# Designing a minibinder for an aromatic patch ringed by charge

How can a small protein cover exposed aromatic and aliphatic side chains while satisfying the charged groups around them? Burying a greasy surface is favorable, but taking water away from an arginine or a carboxylate is costly unless a new partner replaces it. That was the problem posed by this largely helical site on a DUF3368 domain-containing protein from Salinibacter ruber.

The target sequence: MEGWDVLVSDTGPLISLESPPTGFQWIRSVLDRLIIPPTVLDEAAHPYEERQAFLEEAGLRRLIDVRRPETRSKADPGSGWHVLDEGEQEAISLARELEYPLLIEETAGRRVAKSLGCEVSGIAGLIDRARQDDFLSFAEATEMWRILLKKNRISESLYQSPVQNE

The starting design, a helical minibinder of 85 residues: MTEREENEELAASAMRYFRDPEAYLAAASTPLSPENRRRLSDALHEVQRTRTLSSFFRWLDVLFDVFPDAEARVDFLHDMERLNQ

A model of the two together, with the target as the first chain:
């Protein structure tokens, strides 16, 4: 059973992991490793004086594995690859190369990653996984979803499904 | 996991907690005005009926509006979880 023991992450979800009021102890119970490209680490650590300080503050030091993709993926014309940030491109390339699921939040990046065959998730799905595995109660997960939703950290596609909202 | 599959998994997870809206309302220890009880009942039944993430997130907005105090809100959510077995 392939699980979510190892994920590749883009910057958005990584920043969201830093934000929740309960800290990140639950994420260490759900994941064995979170793989990020150096560009993603640089983007997430930008408010800090050093990358080490970011990893310590977020409580993610032993979880994070920094890797550079060996090749850069390309999507078909019209997919939106060329408008993605360098971090998104690197994260998608890395997830495809290593064949791990990708934690990515922005709609355009999610669409491109799916077109390249990546399995994707957002922070809302990761929180639900933690709840299903009993690392978060329903109340804790609900509070986190609400906080992240109000901060616009959850993809709008999760609550604006066109099939069932008419 | 695709975005569609993620949405379906999250919706299925949410369904487990919406089996008996009136039981949750009856168990609530924090008093509710008739208006707020109706709003919460309507939102809970909408999630139960439609089984959509959009209705679930609309219910979250109602929940936080009806129970602005976190302690009361957490109590209600604990009752939903407990009564769902």
């Amino acid at each position: 059973m392939e699980g979510w023991d190892v994920l590749v992450s883009d910057t958005g979800p990584l920043i969201s992991l830093e934000s929740p009021p309960t800290g990140f102890q639950w994420i260490r119970s759900v994941l064995d490793r979170l793989i990020i490209p150096p560009t993603v680490l640089d983007e997430a650590a930008h408010p800090y004086e050093e990358r080490q300080a970011f990893l310590e503050e977020a409580g993610l030091r032993r979880l994070i594995d920094v890797r550079r993709p060996e090749t850069r993926s390309k999507a078909d014309p019209g997919s939106g690859w060329h408008v993605l940030d360098e971090g998104e491109q690197e994260a998608i390339s890395l997830a495809r190369e290593l064949e791990y699921p990708l934690l990515i939040e922005e709609t355009a990046g999610r669409r491109v990653a799916k077109s390249l065959g990546c399995e994707v998730s957002g922070i809302a799905g990761l929180i639900d996984r933690a709840r299903q595995d009993d690392f978060l109660s329903f109340a804790e997960a609900t509070e986190m979803w609400r906080i992240l939703l109000k901060k616009n950290r959850i993809s709008e596609s999760l609550y604006q499904s066109p099939v069932q909202n008419e | 996991m695709t975005e569609r599959e993620e949405n379906e998994e999250l919706a299925a997870s949410a369904m487990r907690y919406f089996r008996d809206p009136e039981a949750y309302l009856a168990a609530a220890s924090t008093p509710l005005s008739p208006e707020n009880r109706r709003r919460l009942s309507d939102a809970l039944h909408e999630v139960q009926r439609t089984r959509t993430l959009s209705s679930f997130f609309r219910w979250l907005d109602v929940l936080f509006d009806v129970f602005p105090d976190a302690e009361a809100r957490v109590d209600f959510l604990h009752d939903m979880e407990r009564l769902n077995q």

All structures and effects on binding came from a structure prediction model, so they are presumably sensible guesses, but none was measured.

Each mutant was made from the baseline, meaning the best design up to that point, and compared with it. Mutations were always in the binder, and every residue numbered above 100 belongs to the target.

## Mutant 1

L10Y + S13W + F56W was predicted to impair binding severely. In the starting design, L10 on helix 1 lay against target D128, S13 hydrogen-bonded to D128 and R131, and F56 on helix 4 met W145. With all three enlarged, the binder could no longer be placed reliably. Crowding was a plausible cause, though no single mutation could be blamed.

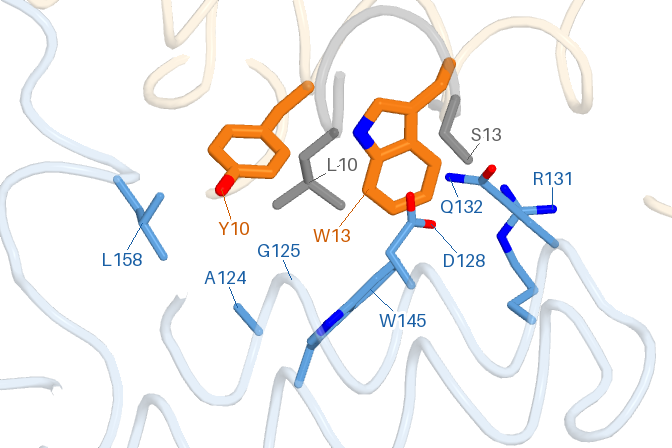
S13W and L10Y overlaid on the baseline pose near target D128, R131 and W145, with old side chains gray, new ones orange and target residues blue. The close-ups each come from a single predicted structure, whose polar contacts are dashed; a bond that most other predictions lack is treated as absent in the text.

## Mutant 2

N7D + Y17H + F57E was predicted to impair binding. H17 still touched target R131 and F138 but lacked the tyrosine's hydrogen bond. D7 lost the asparagine's contact with L158, E57 kept L149 but let go of Y159, and the binder shifted. Placing carboxylates beside hydrophobic side chains probably carried a desolvation cost.

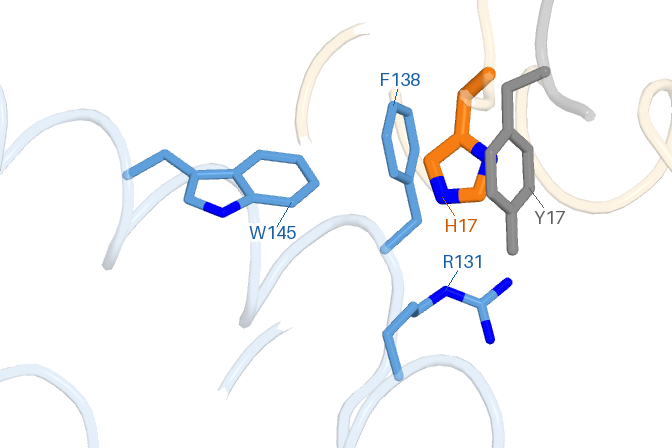
Y17H beside target R131, F138 and W145.

## Mutant 3

With F57M + W59F + V74F, the prediction was again impaired binding. On helix 4, M57 reached target L149 but not Y159, and F59 lost the tryptophan's contact with F138. F74 on helix 5 settled against A139 and E143 as the binder moved, but this apparently did not make up for the lost aromatic packing.

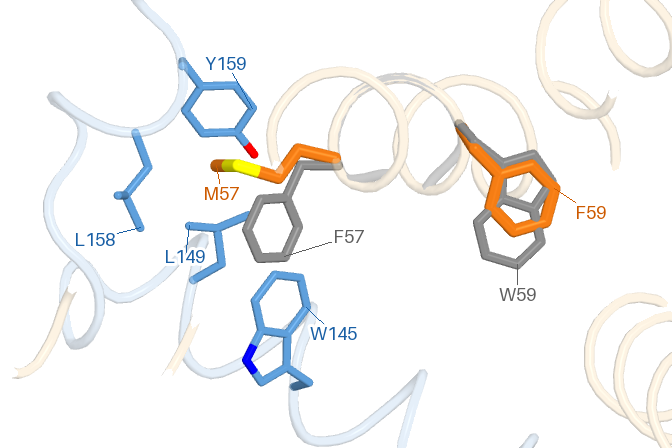
F57M and W59F near target W145, L149 and Y159, with the old binder overlaid on the new pose.

## Mutant 4

R4M + R16K + D61E left predicted binding essentially unchanged, so the starting design remained the baseline. Two swaps conserved charge: K16 still sat near the like charge of target R131, and E61 kept the salt bridge to R146. Neither residue at position 4 made steady contact. The binder shifted and lost contacts with S157 and L158, at no evident net cost.

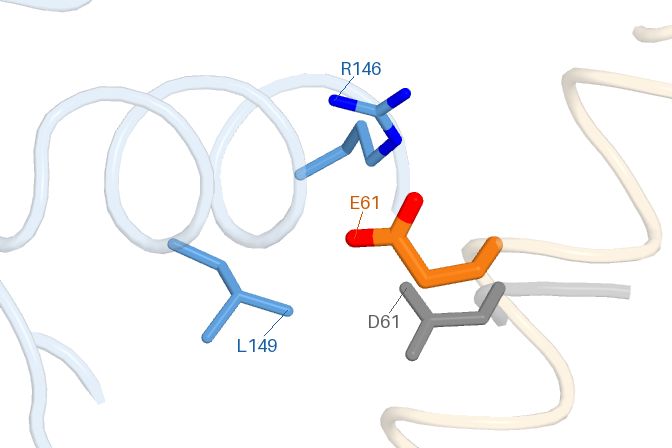
D61E beside target R146 and L149.

## Mutant 5

E3H + N7L + A14Q, all on helix 1, was predicted to improve binding and became the baseline. Where A14 had made no steady contact, Q14 lay against target F138 and W145 and hydrogen-bonded to T142 and the F138 backbone. Position 7 moved from L158 to W145 and I154, suitable company for a leucine. H3 gave up the glutamate's salt bridges to R110 and K114 and its hydrogen bond to S157, resting instead against R110 and L158.

The binder resettled, bringing its A11 and F57 onto W145 as well. Better burial of that tryptophan may have outweighed the lost charge pairs, but the credit belonged to the three mutations together.

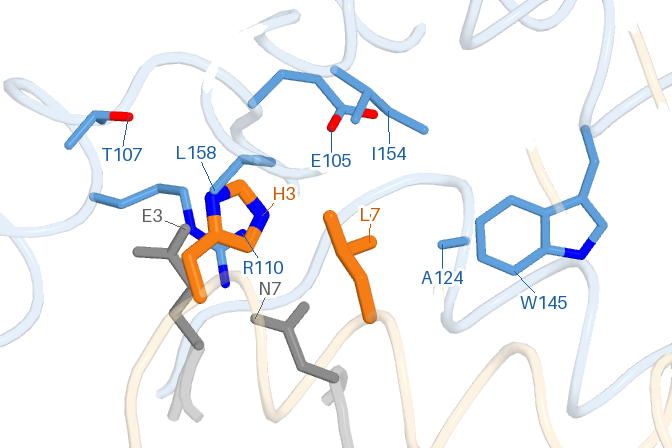
E3H and N7L among target R110, W145, I154 and L158.

## Mutant 6

R4E + Y17V was predicted to impair binding greatly. In the new baseline, R4 lay along target L158 and Y159 and hydrogen-bonded to the L158 backbone, while Y17 bonded to R131 and touched F138. Reversing one charge and removing one ring altered both ends of helix 1, and no dependable structure emerged to show what had given way.

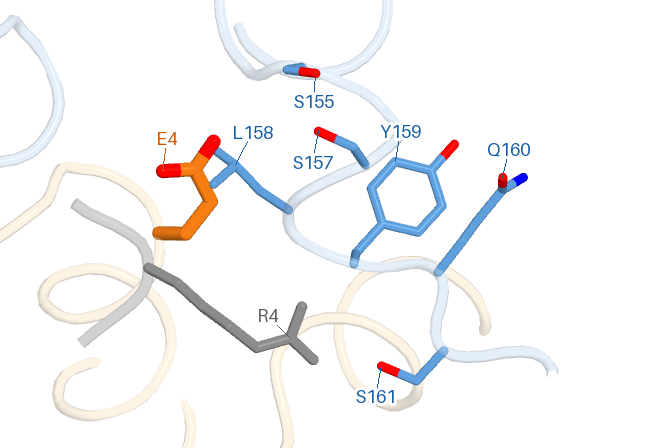
R4E superimposed on the baseline pose, near target L158 and Y159.

## Mutant 7

For L10K + Q14W, the model predicted sharply impaired binding. L10 had fitted among target A124, G125, D128 and W145, whereas K10 touched only G125. W14 spread over a broad surface and hydrogen-bonded to D128, but lost the glutamine's bonds to T142 and the F138 backbone. Those losses, or a lysine in a partly buried spot, may have outweighed the wider contact.

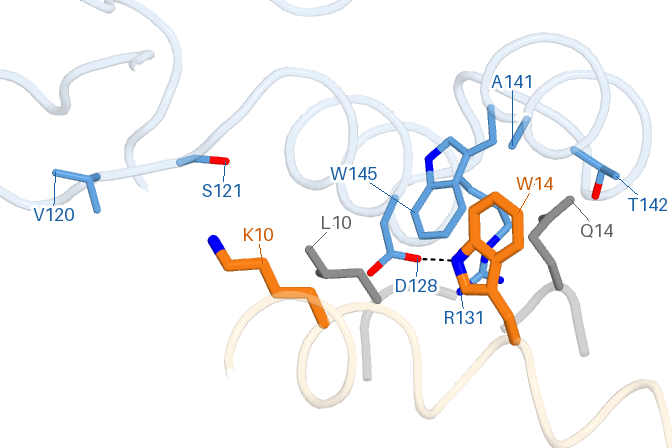
Q14W and L10K with target D128, R131, T142 and W145.

## Mutant 8

R4E + S54A made little difference to predicted binding and was not kept. E4 still touched target L158 but lost its backbone hydrogen bond and the contact with Y159. A54 only grazed Y159, whose backbone the serine had bonded. These interactions looked dispensable, although a new hydrogen bond from binder H3 to R110 may have compensated.

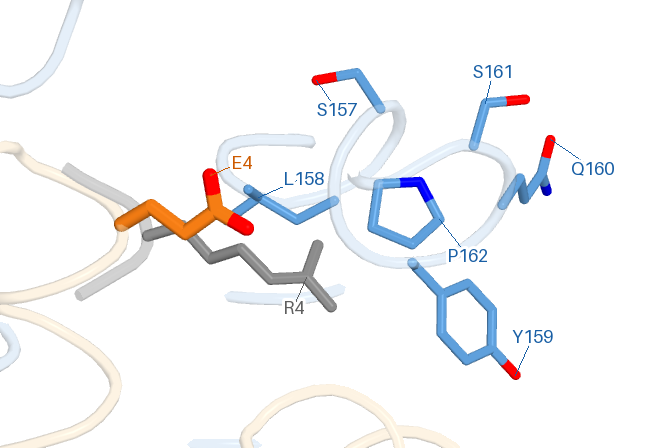
R4E alongside target S157, L158 and Y159.

## Mutant 9

L10A + Y17V + V74G was predicted to improve binding, and all three mutations were carried forward. A10 retained the leucine's contacts with target A124, D128 and W145. V17 stayed on F138 without the hydrogen bond to R131, and position 74 remained peripheral. Meanwhile, binder E6 gained contact with S121 and a hydrogen bond to the G122 backbone, so perhaps smaller side chains let helix 1 seat better.

Both mutations of mutant 6 had now been tolerated in other company, suggesting that their effects depended on context.

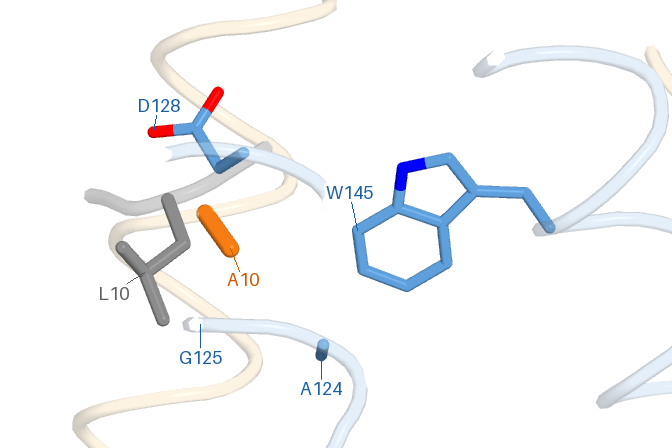
L10A facing target A124, G125, D128 and W145.

## Mutant 10

R4W + A10Y + F64Y was predicted to impair binding heavily, and the model found no convincing arrangement. R4 had contacted target L158, A10 had faced A124, D128 and W145, and F64 had leaned on E143 and R146. As in mutant 1, a tyrosine at position 10 may have lacked room, though both times other mutations came with it.

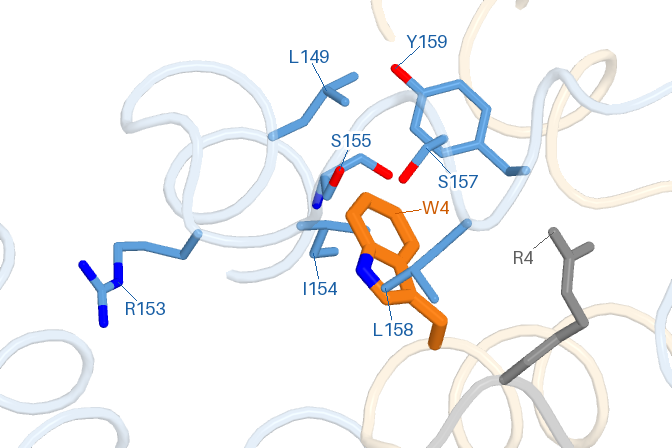
R4W placed on the baseline pose, near target S157, L158 and Y159.

## Mutant 11

Improved binding was predicted for T2S + H78S, which became the baseline. S2, in the N-terminal loop, brushed target R110 just as threonine had. S78 on helix 5 grazed A139, where histidine had made no steady contact. Elsewhere, binder L60 gained L149, while S13 lost a hydrogen bond to R131 and F57 left I154. These contacts did not readily explain the gain.

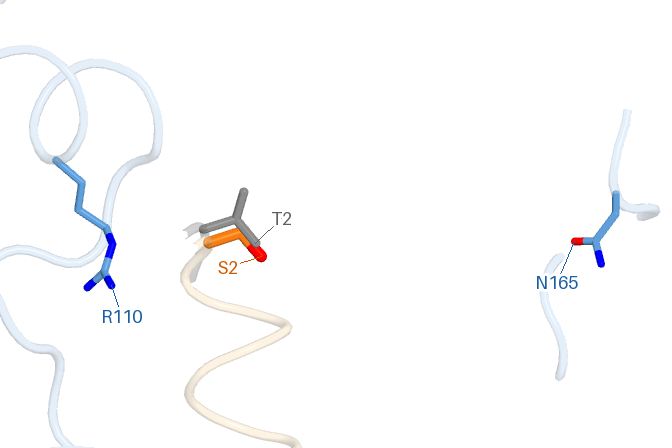
T2S near target R110 and N165.

## Mutant 12

S2T + H3E + Q14A, which restored three starting residues, was predicted to impair binding. A14 only skimmed target F138 and W145 and could not make the glutamine's hydrogen bonds, by now to R131 and T142. E3 touched L158 in place of E105 and R110, without recovering its original salt bridges. Position 2 stayed marginal. Losing Q14 seemed the likeliest cause, but it was not tested alone.

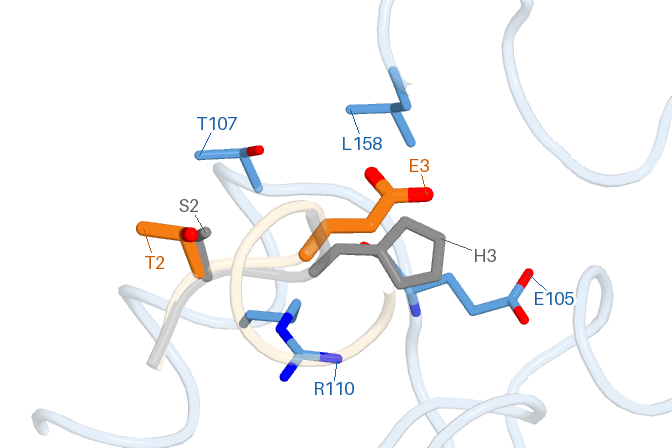
H3E and S2T with target E105, R110 and L158.

## Mutant 13

The prediction for F18W + W59Y + M80W was drastically impaired binding, with no trustworthy placement. Binder F18, in a loop, and M80, on helix 5, had both contacted target F138, while W59 lay against T142. Two new indoles may have overfilled the space around F138, or the three changes may have disturbed the binder's own packing.

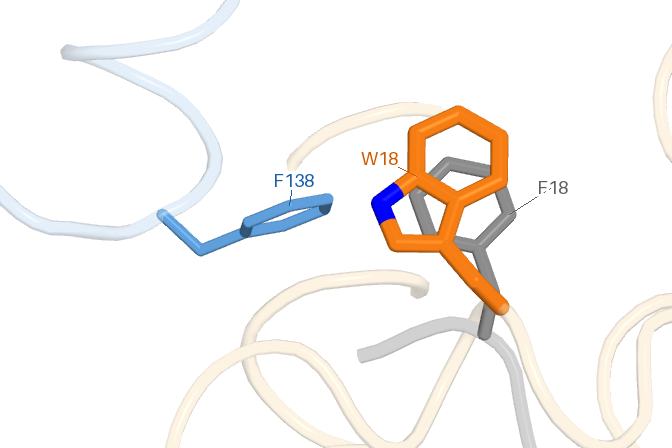
F18W overlaid on the baseline pose beside target F138.

## Mutant 14

E6L + L60H was predicted to impair binding severely, leaving the complex poorly defined. E6 had formed a salt bridge with target R110 and hydrogen bonds with the G122 and G125 backbone, which a leucine side chain cannot do. L60 had covered W145 and L149, a greasy surface less suited to histidine. Either mismatch could have been responsible.

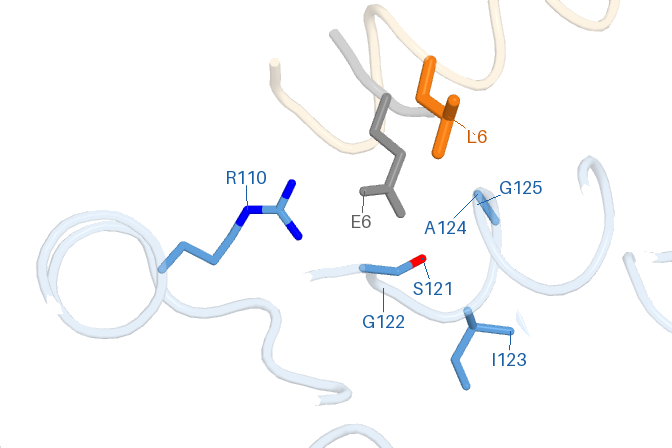
E6L set on the baseline pose, near target R110, G122 and G125.

## Mutant 15

Together, E6W + Q14D + E81I were predicted to impair binding greatly, and again no reliable complex emerged. The carboxylates of binder E6 and E81 had paired with target R110 and R131, respectively, and both were gone. Position 14 also traded a neutral hydrogen-bonding amide for a shorter, charged group, probably a poor neighbor for F138 and W145.

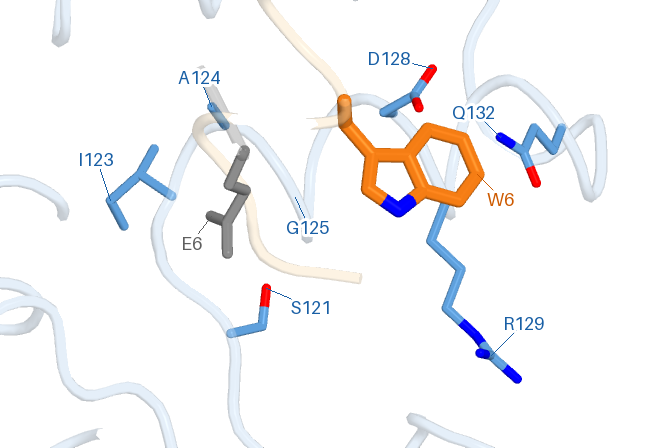
E6W superimposed on the baseline pose, near target S121, G125 and D128.

## Mutant 16

L7Y + F57N brought a large predicted impairment of binding. F57 had spanned target W145, L148, L149, N152 and Y159, whereas N57 merely brushed L149 and R153. Y7 kept the leucine's contact with W145 but exchanged L148 for A124 and L149. Binder W59 and L60 also lost their packing, suggesting that helix 4 had loosened its hold.

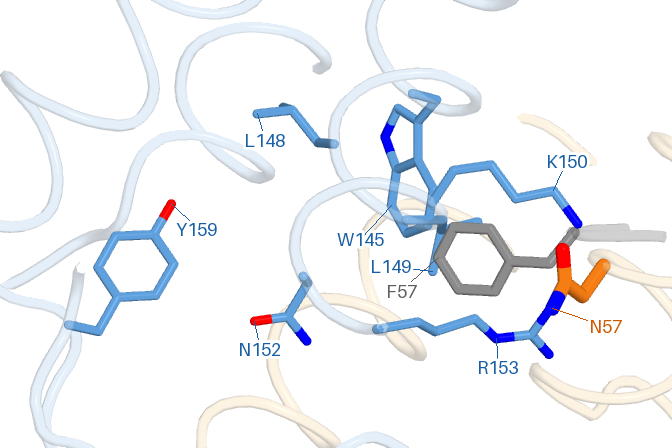
F57N among target W145, L148, L149, R153 and Y159.

## Mutant 17

A10L + R73P + M80G was predicted to impair binding strongly, and the binder's position became uncertain. On helix 5, R73 had formed a salt bridge with target E143, and M80 had touched F138. Proline and glycine removed those side chains, and both tend to destabilize helices. They were likelier culprits than leucine at position 10, which earlier baselines had accommodated against D128.

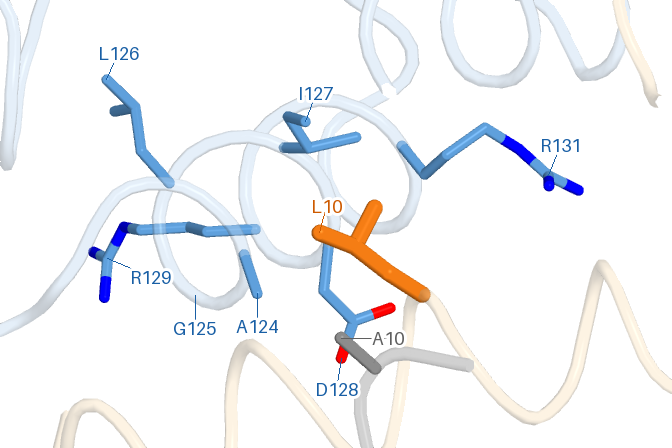
A10L placed on the baseline pose, facing target A124, G125 and D128.

## What this target wants from a binder

The best design was mutant 11, predicted to bind far better than the start, with a confidently modelled interface. It carried T2S + E3H + N7L + L10A + A14Q + Y17V + V74G + H78S.

Its sequence: MSHREELEEAAASQMRVFRDPEAYLAAASTPLSPENRRRLSDALHEVQRTRTLSSFFRWLDVLFDVFPDAEARGDFLSDMERLNQ

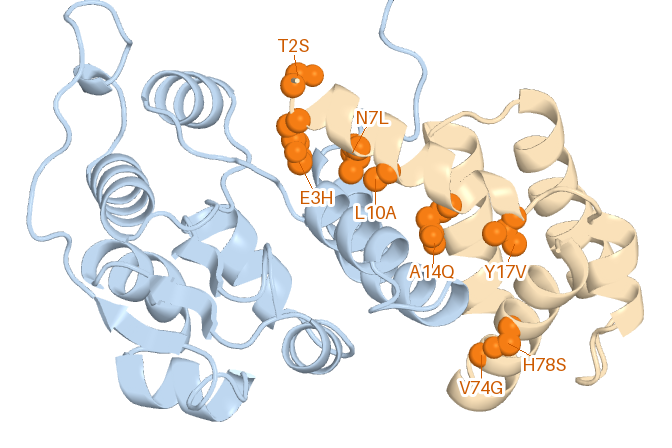
The whole final complex, with the target pale blue, the binder pale orange and side chains that differ from the start as orange spheres.

Because mutations always came in groups, preferences at single positions were inferences. Above all, the predictions favored hydrophobic cover for two target rings. Binder L7, A10, A11, L53, F56, F57 and L60 surrounded W145, with the aromatic F57 extending to L148, L149 and Y159. Binder V17, F18, L77 and M80 covered F138. Between the rings, the favored designs had a neutral glutamine at position 14, touching both while hydrogen-bonding to T142.

Around this core, the predictions favored matched polar partners: a carboxylate at position 6 for target R110 and the backbone of G122 and G125, and another at 81 for R131. The best design also paired binder S13 with D128, D61 with R153 and R73 with E143.

They disfavored combinations that put tyrosine or lysine at position 10, where a small alanine sufficed, or that added bulk around target F138. The same went for those placing polar residues at 57 or 60, hydrophobic ones at 6, or proline at 73 together with glycine at 80.